Side-chain changes in a minibinder directed at a DUF1488 family protein

The target was a DUF1488 family protein from Rhodospirillales.

Target sequence: MRLQTDPSCFSITAFLADQVTLVARHEDLPPGAALLRIHDLSRSPEGRARLLGIIGDAAKHETNTDEAAKIAAIHAELLAWGYGDALIDDKTHDNGRTHRAAA

Starting minibinder sequence: MSEEESEEEKEREFVEELRERLAEILEEAKEEGVDVEEVVGAFFWNTLLFLIRKGLHNYKDEFREVFYEVAEEEGVDPEEIEEVLEEAEKEFKR

The two are predicted to dock like this:
């Protein structure tokens, strides 16, 4: 497997194509079906968290350091987009403060 | 080594890469028997989301042109393209 995301020079097409590759591998799906799966997952907080988990599992199991870095970059980007929000909902609620919506 | 060739050249390279990548996925989808219209829509929506999230709005028009061209070639209704655009803009307006 050869991913195309470059941590130092982020490409739109590489980012999506690599997600397709990783999901296709994880779910044993052809590329077109993997893209549809990504789309379906991205439409809900729970689905986003699951997509994030798929990518994280891929990073955990990858032994090639260059490929692992590419997977980690994809994971970090999705995390920055808030794809892990369903996983941390209790944390923000438990803090006792208002969210930082008003900064 | 000119940075100035960069902006227009990168836009053209983006369009060419996008077309090639989408064509590859579409060929696979046709062999899989997957709904081509859904694949085109999913590709467009996810790429547009990326452009919005990264603040790369200057590529949005180029991406839109590719989407229309591919949709026309694959027989996708242009009005469905507009629905995808409207949904994406609403979803990521902020």
């Amino acid at each position: 497997m050869r991913l195309q995301t470059d941590p130092s020079c982020f490409s739109i097409t590489a980012f999506l194509a690599d997600q397709v590759t990783l999901v296709a591998r994880h779910e044993d799906l052809p590329p077109g079906a993997a893209l549809l799966r990504i789309h379906d997952l991205s439409r809900s907080p729970e689905g986003r968290a699951r997509l994030l988990g798929i990518i994280g599992d891929a990073a955990k199991h990858e032994t090639n350091t260059d490929e692992a870095a590419k997977i980690a970059a994809i994971h970090a980007e999705l995390l920055a987009w808030g794809y892990g929000d369903a996983l941390i909902d209790d944390k923000t609620h438990d803090n006792g403060r208002t969210h930082r919506a008003a900064a | 080594m000119s940075e100035e060739e960069s902006e227009e050249e990168k836009e053209r390279e983006f369009v060419e890469e996008l077309r090639e990548r989408l064509a590859e996925i579409l060929e696979e989808a046709k062999e899989e028997g997957v709904d081509v219209e859904e694949v085109v829509g999913a590709f467009f929506w996810n790429t547009l989301l990326f452009l919005i999230r990264k603040g790369l709005h200057n590529y949005k028009d180029e991406f839109r042109e590719v989407f229309y061209e591919v949709a026309e070639e694959e027989g996708v209704d242009p009005e469905e393209i507009e629905e995808v655009l409207e949904e994406a803009e609403k979803e990521f307006k902020r």

All structures and binding effects described here were computed, and none was measured.

1. The predicted effect of the binder change A42→R on binding was negative. In the second helix of the starting design, A42 lay against target L35 and H39, whereas the arginine variant could not be placed reliably on the target. A methyl group needs little room, and the long, charged replacement probably did not fit between the two proteins. The starting sequence remained the working design.

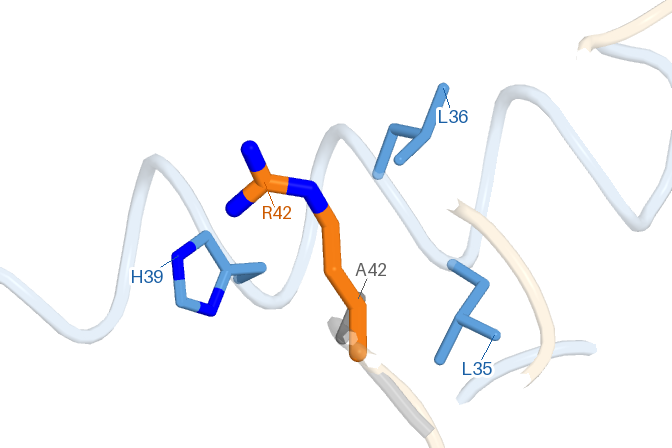
Binder A42→R beside target L35, L36 and H39, with the old side chain in gray, the new in orange and the target residues in blue. Dashes in these pictures mark polar contacts in a single prediction; the text follows the consensus of the predictions, so the two can differ.

2. Once R53→Q was introduced, the modelled interaction with the target strengthened. Both side chains rested against target W81 from the binder's second helix, while binder L51 lost its contact with target I12. A shorter, neutral amide may have suited the surroundings of the tryptophan better, although the contacts did not establish a reason. Q53 was carried into the working design.

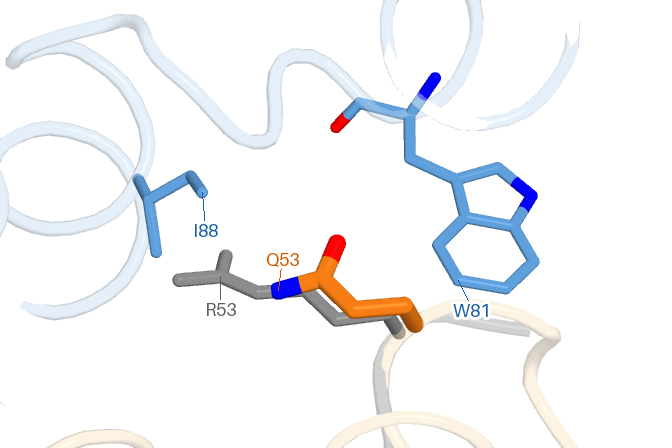
Binder R53→Q near target W81 and I88, with the earlier binder superimposed on the new pose.

3. The computed outcome of T47→A for engagement of the target was a loss. T47, in the binder's second helix, had only grazed target L16, yet the alanine variant yielded no dependable bound arrangement. So marginal a contact did not readily explain the result, and threonine was retained.

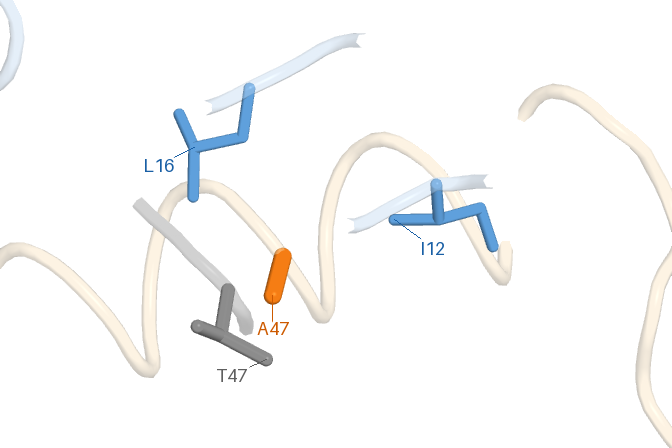
Binder T47→A with target I12 and L16.

4. The W45→I variant, set against the working design, was predicted to be a weaker binder. From the second helix, W45 had covered target H39, S42 and R43 and formed a hydrogen bond to S42. With isoleucine, the binder's placement became uncertain, plausibly because this side chain offers neither the broad face of an indole nor a hydrogen-bond donor. The change was discarded.

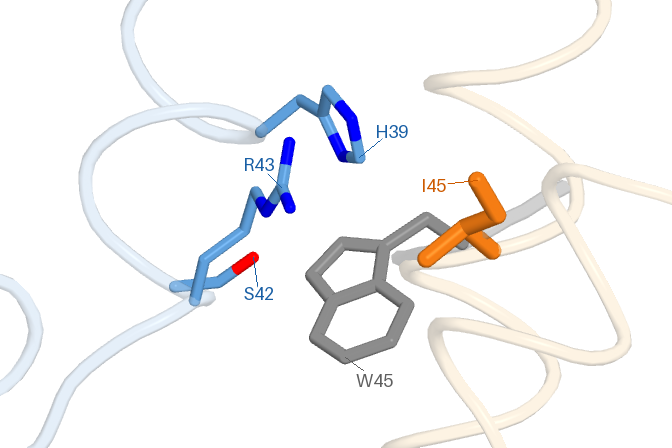
Binder W45→I with target H39, S42 and R43.

5. The E32→R variant was expected to bind much less tightly than the working design. E32, near the end of the binder's first helix, had contacted target P30 and P31 and hydrogen-bonded to the backbone of target G32 and A33. These backbone groups lie at the start of a helix, where exposed amides suit a carboxylate. Arginine cannot accept such bonds, which may explain why no reliable complex emerged. Glutamate was kept.

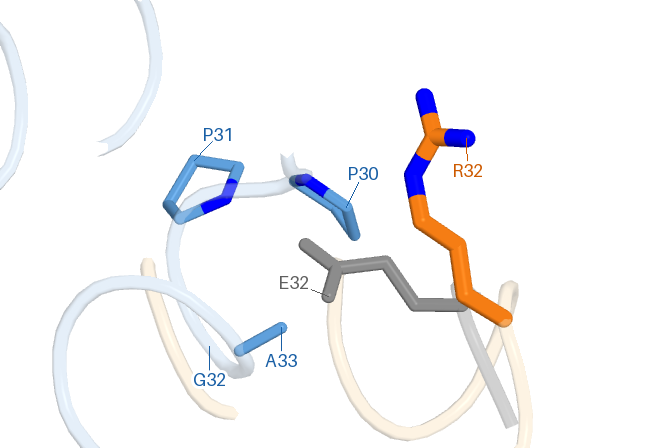
Binder E32→R with target P30, P31, G32 and A33.

6. The effect of E17→S on computed binding was unfavorable. E17, in the binder's first helix, had both touched target T13 and hydrogen-bonded to it. The variant had no well-defined position on the target. Serine can also form hydrogen bonds, but it was probably too short to reach the same partner, and it was not adopted.

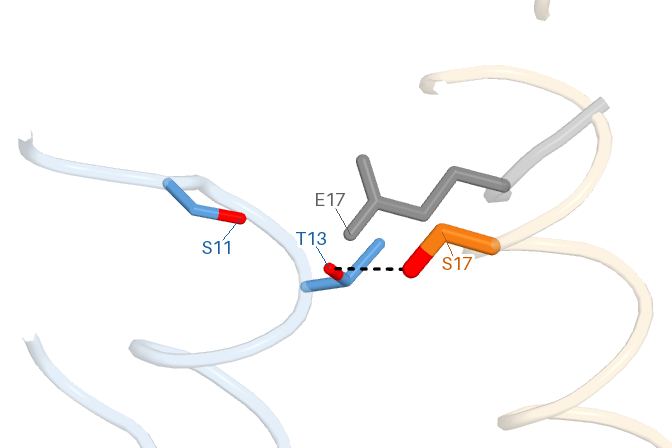
Binder E17→S with target S11 and T13.

7. Once R94→L was introduced, the predicted interaction persisted essentially unaltered. Neither residue made a consistent target contact from the binder's C-terminus. Elsewhere, binder R21 gained a contact with target A17, without evident benefit. The working design kept R94.

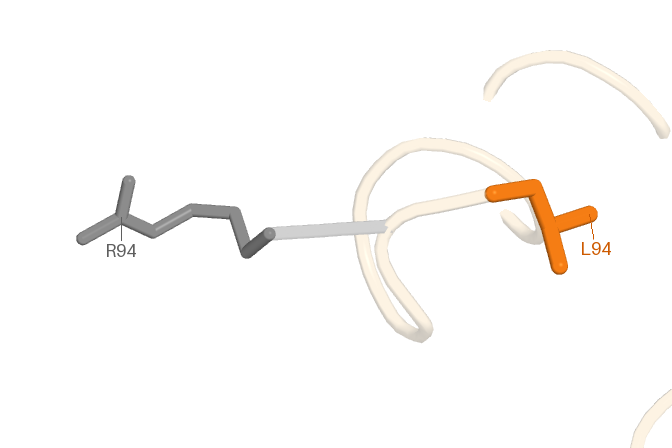
Binder R94→L, with the earlier binder superimposed on the new pose and no target residue close enough to draw.

8. The outcome of K93→Q was a loss in predicted engagement. This position in the binder's terminal loop made no lasting contact with the target as either lysine or glutamine. Binder E38 ceased to touch target L36, but nothing in the contacts linked that difference to the substitution. The result remained unexplained, and K93 stayed.

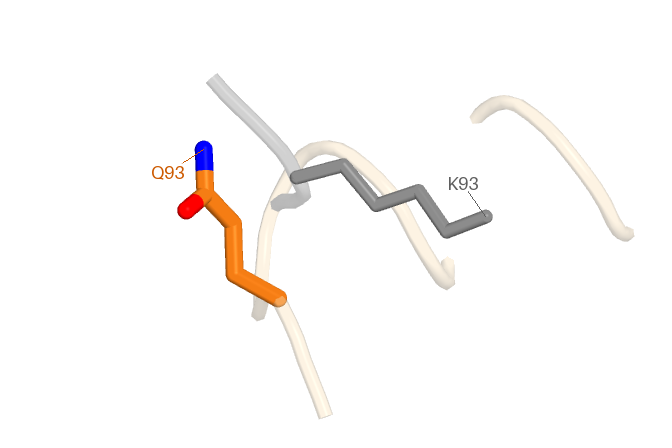
Binder K93→Q, with no target residue near enough to be shown.

9. Set against the working design, the E32→F variant was a weaker binder in the model. It could not be positioned with any certainty. An aromatic ring might in principle lie against target P30 and P31, but it cannot reproduce the glutamate's hydrogen bonds to the backbone of target G32 and A33. Hydrophobic bulk thus seemed a poor substitute for those bonds, and the change was dropped.

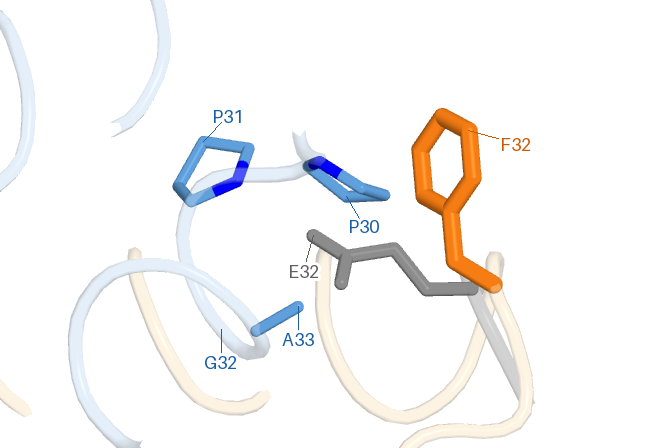
Binder E32→F with target P30, P31, G32 and A33.

10. The E32→K variant was expected to hold the target less tightly than the working design. It too lacked a trustworthy bound structure. Lysine retains an aliphatic stem that could meet the target prolines, but it ends in a positive hydrogen-bond donor, presumably ill suited to the backbone amides of target G32 and A33. Binder E32 was again retained.

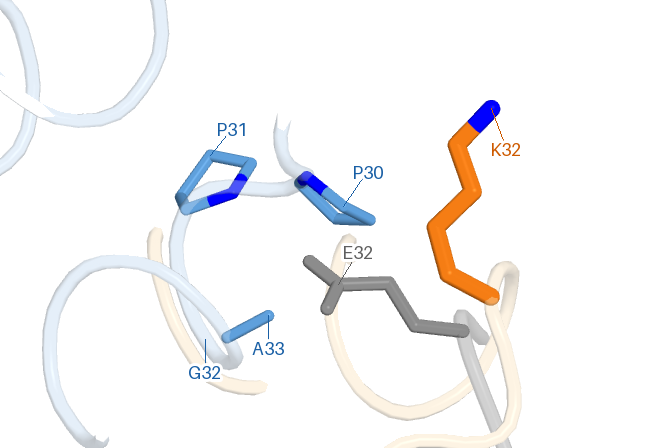
Binder E32→K with target P30, P31, G32 and A33.

11. The predicted effect of N46→L on binding was strongly positive. In the middle of the binder's second helix, N46 had touched only target L16. Leucine kept that contact and also reached target L35 and I38. Asparagine and leucine are similar in size, so the gain probably came from replacing a polar amide, costly to bury among aliphatic residues, with a matching hydrocarbon. L46 joined Q53 in the working design.

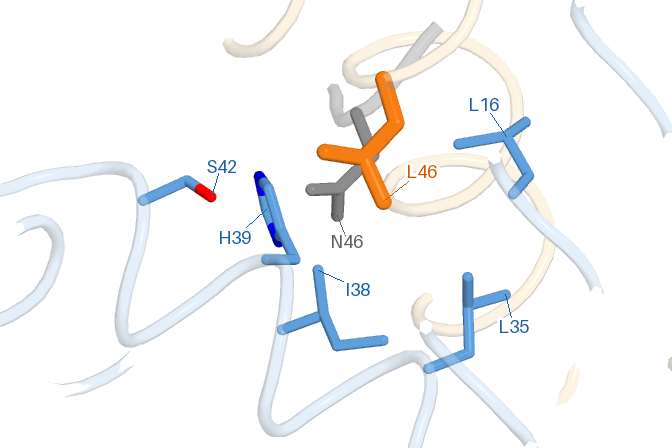
Binder N46→L with target L16, L35, I38, H39 and S42.

12. Once A29→L was introduced, the modelled interaction weakened. A29, in the binder's first helix, had made no consistent target contact, whereas leucine met target P31 and G32 and the binder shifted. Binder F14 gained target F10, binder I25 gained target A17, and binder V34 moved from target L36 to G32. However, binder E17 lost its hydrogen bond and contact with target T13. The added bulk appeared to displace a better arrangement, and alanine was kept.

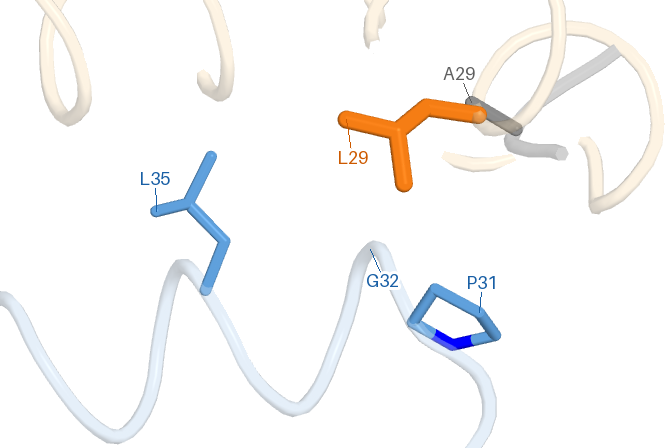
Binder A29→L near target P31, G32 and L35, with the earlier binder superimposed on the new pose.

13. The computed outcome of E38→R for engagement was a large loss. E38, in the binder's second helix, had merely brushed target L36, and arginine lay more fully against it, so the contacts did not account for the result. Reversing the charge may have disturbed electrostatics within the binder or between the proteins. The change was not carried forward.

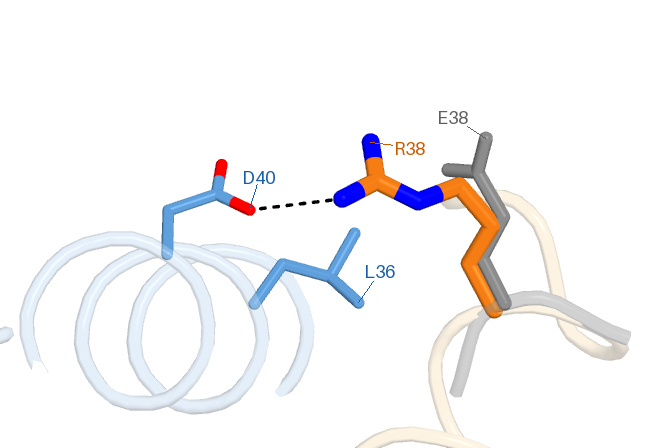
Binder E38→R with target L36 and D40.

14. The K54→R variant, compared with the working design, was a weaker predicted binder. At this second-helix position, arginine preserved the lysine's salt bridge to target E77, added a hydrogen bond to the backbone of target S8, and touched target I12 and W81. Binder F14 and F50 also gained target F10 and L16, respectively. In exchange, binder L49 lost target W81 and Y83, and binder E17 no longer rested against target T13. Accommodating the larger guanidinium group may have cost more than its new contacts returned, and K54 remained.

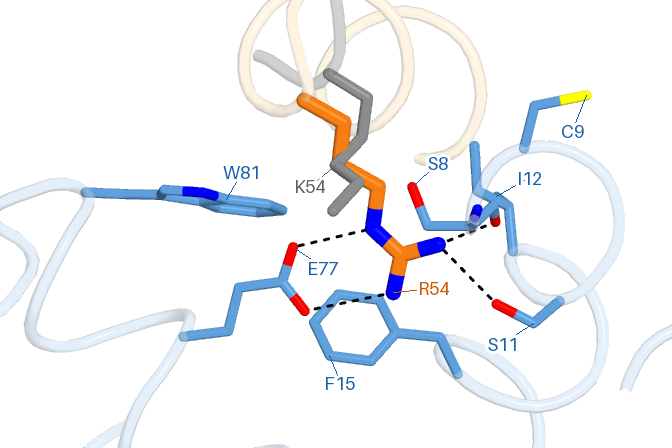
Binder K54→R among target residues including S8, I12, E77 and W81.

15. The A42→F variant was expected to bind far less tightly than the working design. Binder A42 had sat against target H39, and with phenylalanine no credible complex was obtained. Since both a charged and an aromatic replacement had now fared poorly, limited space against the target helix was the simplest shared explanation. Alanine was retained.

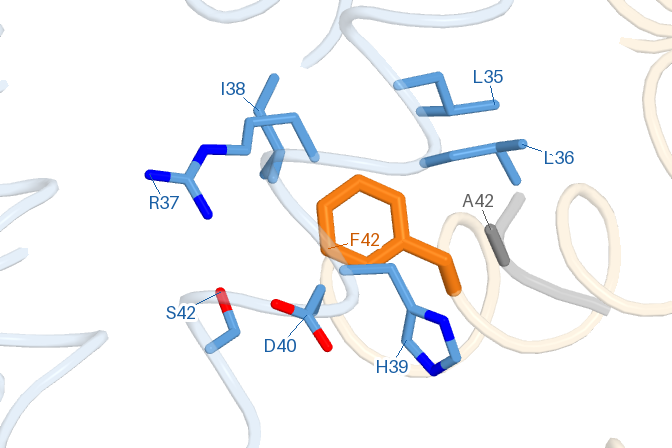
Binder A42→F near target residues including L35, I38 and H39, with the variant superimposed on the earlier design's pose.

16. The effect of E17→L on modelled binding was negative. Leucine made only glancing contact with target F10 and T13, and the hydrogen bond to T13 disappeared. Together with the serine variant, this suggested that the position needed both reach and a polar tip. The working design kept glutamate, which supplied both.

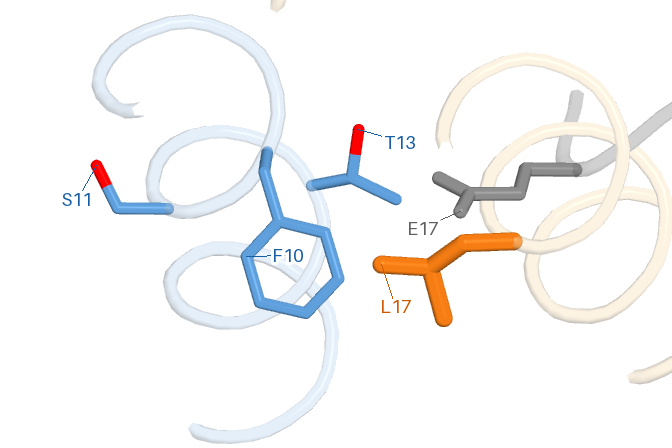
Binder E17→L with target F10, S11 and T13.

17. Once F50→L was introduced, the predicted interaction weakened greatly. From the second helix, F50 had nestled among target F10, S11, I12, F15 and W81. Leucine lost target F10 and S11 but reached L16, and the binder moved. Binder F14, I25 and F43 gained target F10, A17 and T13, respectively, while binder E17 lost its hold on target T13 and binder L49 left target W81. The smaller, branched side chain probably could not fill the site as the flat ring had, and it was rejected.

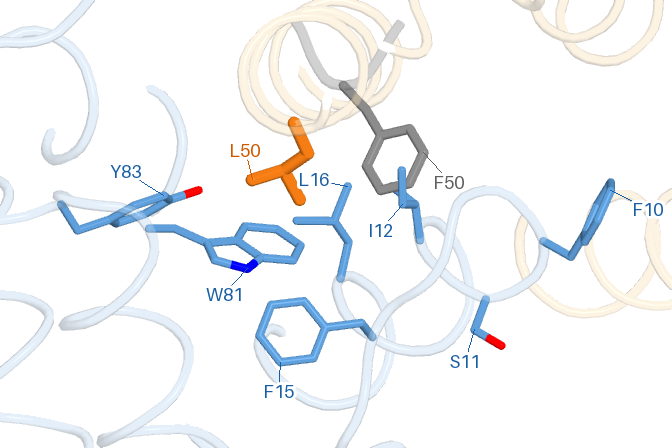
Binder F50→L among target F10, S11, I12, F15, L16, W81 and Y83.

18. The outcome of E32→R, now made in the design carrying L46, was a large loss in predicted engagement. Arginine still touched target P30, but lost the contact with target G32 and the backbone hydrogen bonds to G32 and A33. The binder shifted, so that its F50 reached target L16 and its E17 parted from target T13. The better hydrophobic fit at binder position 46 apparently could not compensate for the missing carboxylate, and E32 stayed.

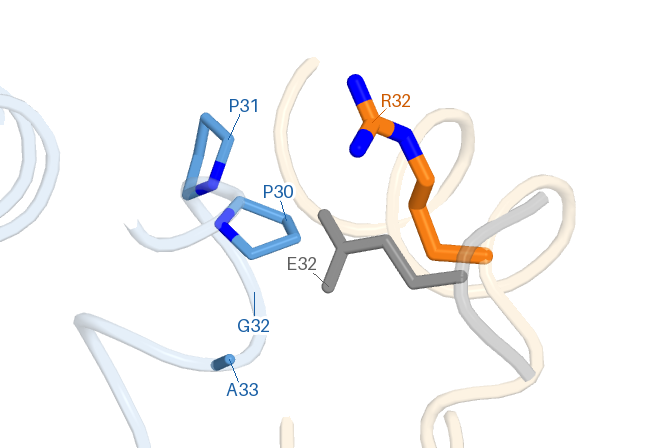
Binder E32→R beside target P30, P31, G32 and A33.

19. The E87→W variant, set against the working design, was computed to be a much weaker binder. E87, in the binder's fourth helix, had no regular partner on the target. Tryptophan reached target R43, while binder L49 lost its contact with target Y83. These modest differences did not explain so large a loss, and the change was discarded.

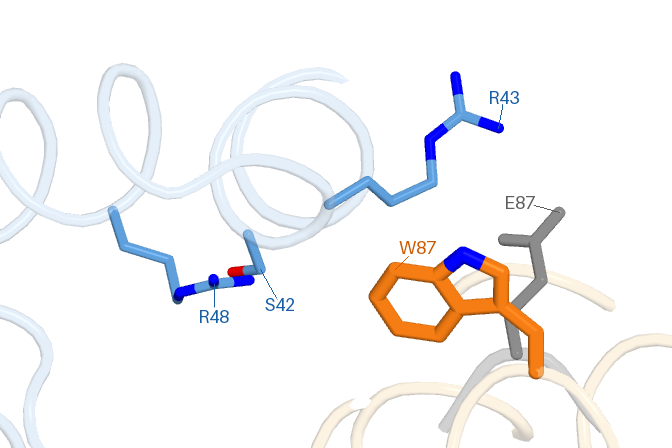
Binder E87→W with target S42, R43 and R48.

The best design overall carried R53→Q and N46→L. It was predicted to bind far better than the starting design, and its interface was modelled with confidence.

Final minibinder sequence: MSEEESEEEKEREFVEELRERLAEILEEAKEEGVDVEEVVGAFFWLTLLFLIQKGLHNYKDEFREVFYEVAEEEGVDPEEIEEVLEEAEKEFKR

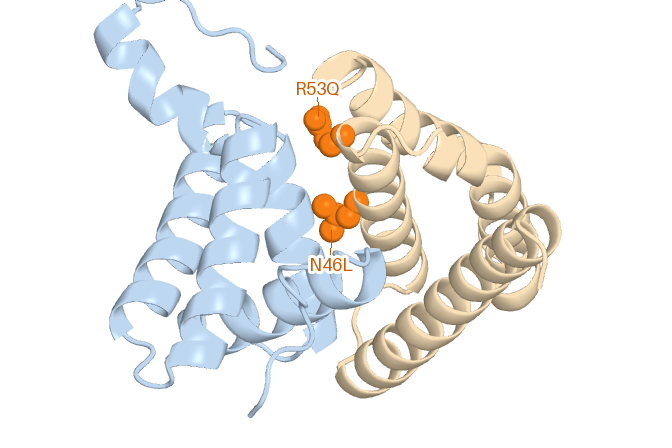
The whole final complex, with the target in pale blue, the binder in pale orange and the changed binder side chains, L46 and Q53, as orange spheres.

Taken together, the predictions favored a closely fitted, largely hydrophobic face on the binder's second helix. Position 46 was better served by leucine than by asparagine against target L16, L35 and I38. Aromatic rings were preferred at position 50, among target F10, I12, F15 and W81, and at position 45, across target H39, S42 and R43. Position 42 appeared to need a small side chain opposite target H39. Further along that helix, threonine was favored over alanine at 47, glutamine over arginine at 53 beside target W81, and lysine over arginine at 54 for the salt bridge to target E77.

On the first helix, the predictions favored glutamates as polar anchors: E32 at the backbone of target G32 and A33, and E17 at target T13. They argued against positive or aromatic residues at binder position 32, short or nonpolar ones at 17, and added bulk at 29 or 42. E38→R, E87→W and K93→Q were also disfavored, for unclear reasons. Additional contacts were no guarantee of better predicted binding, particularly when they came with the separation of binder E17 from target T13, or of binder L49 from target W81 or Y83.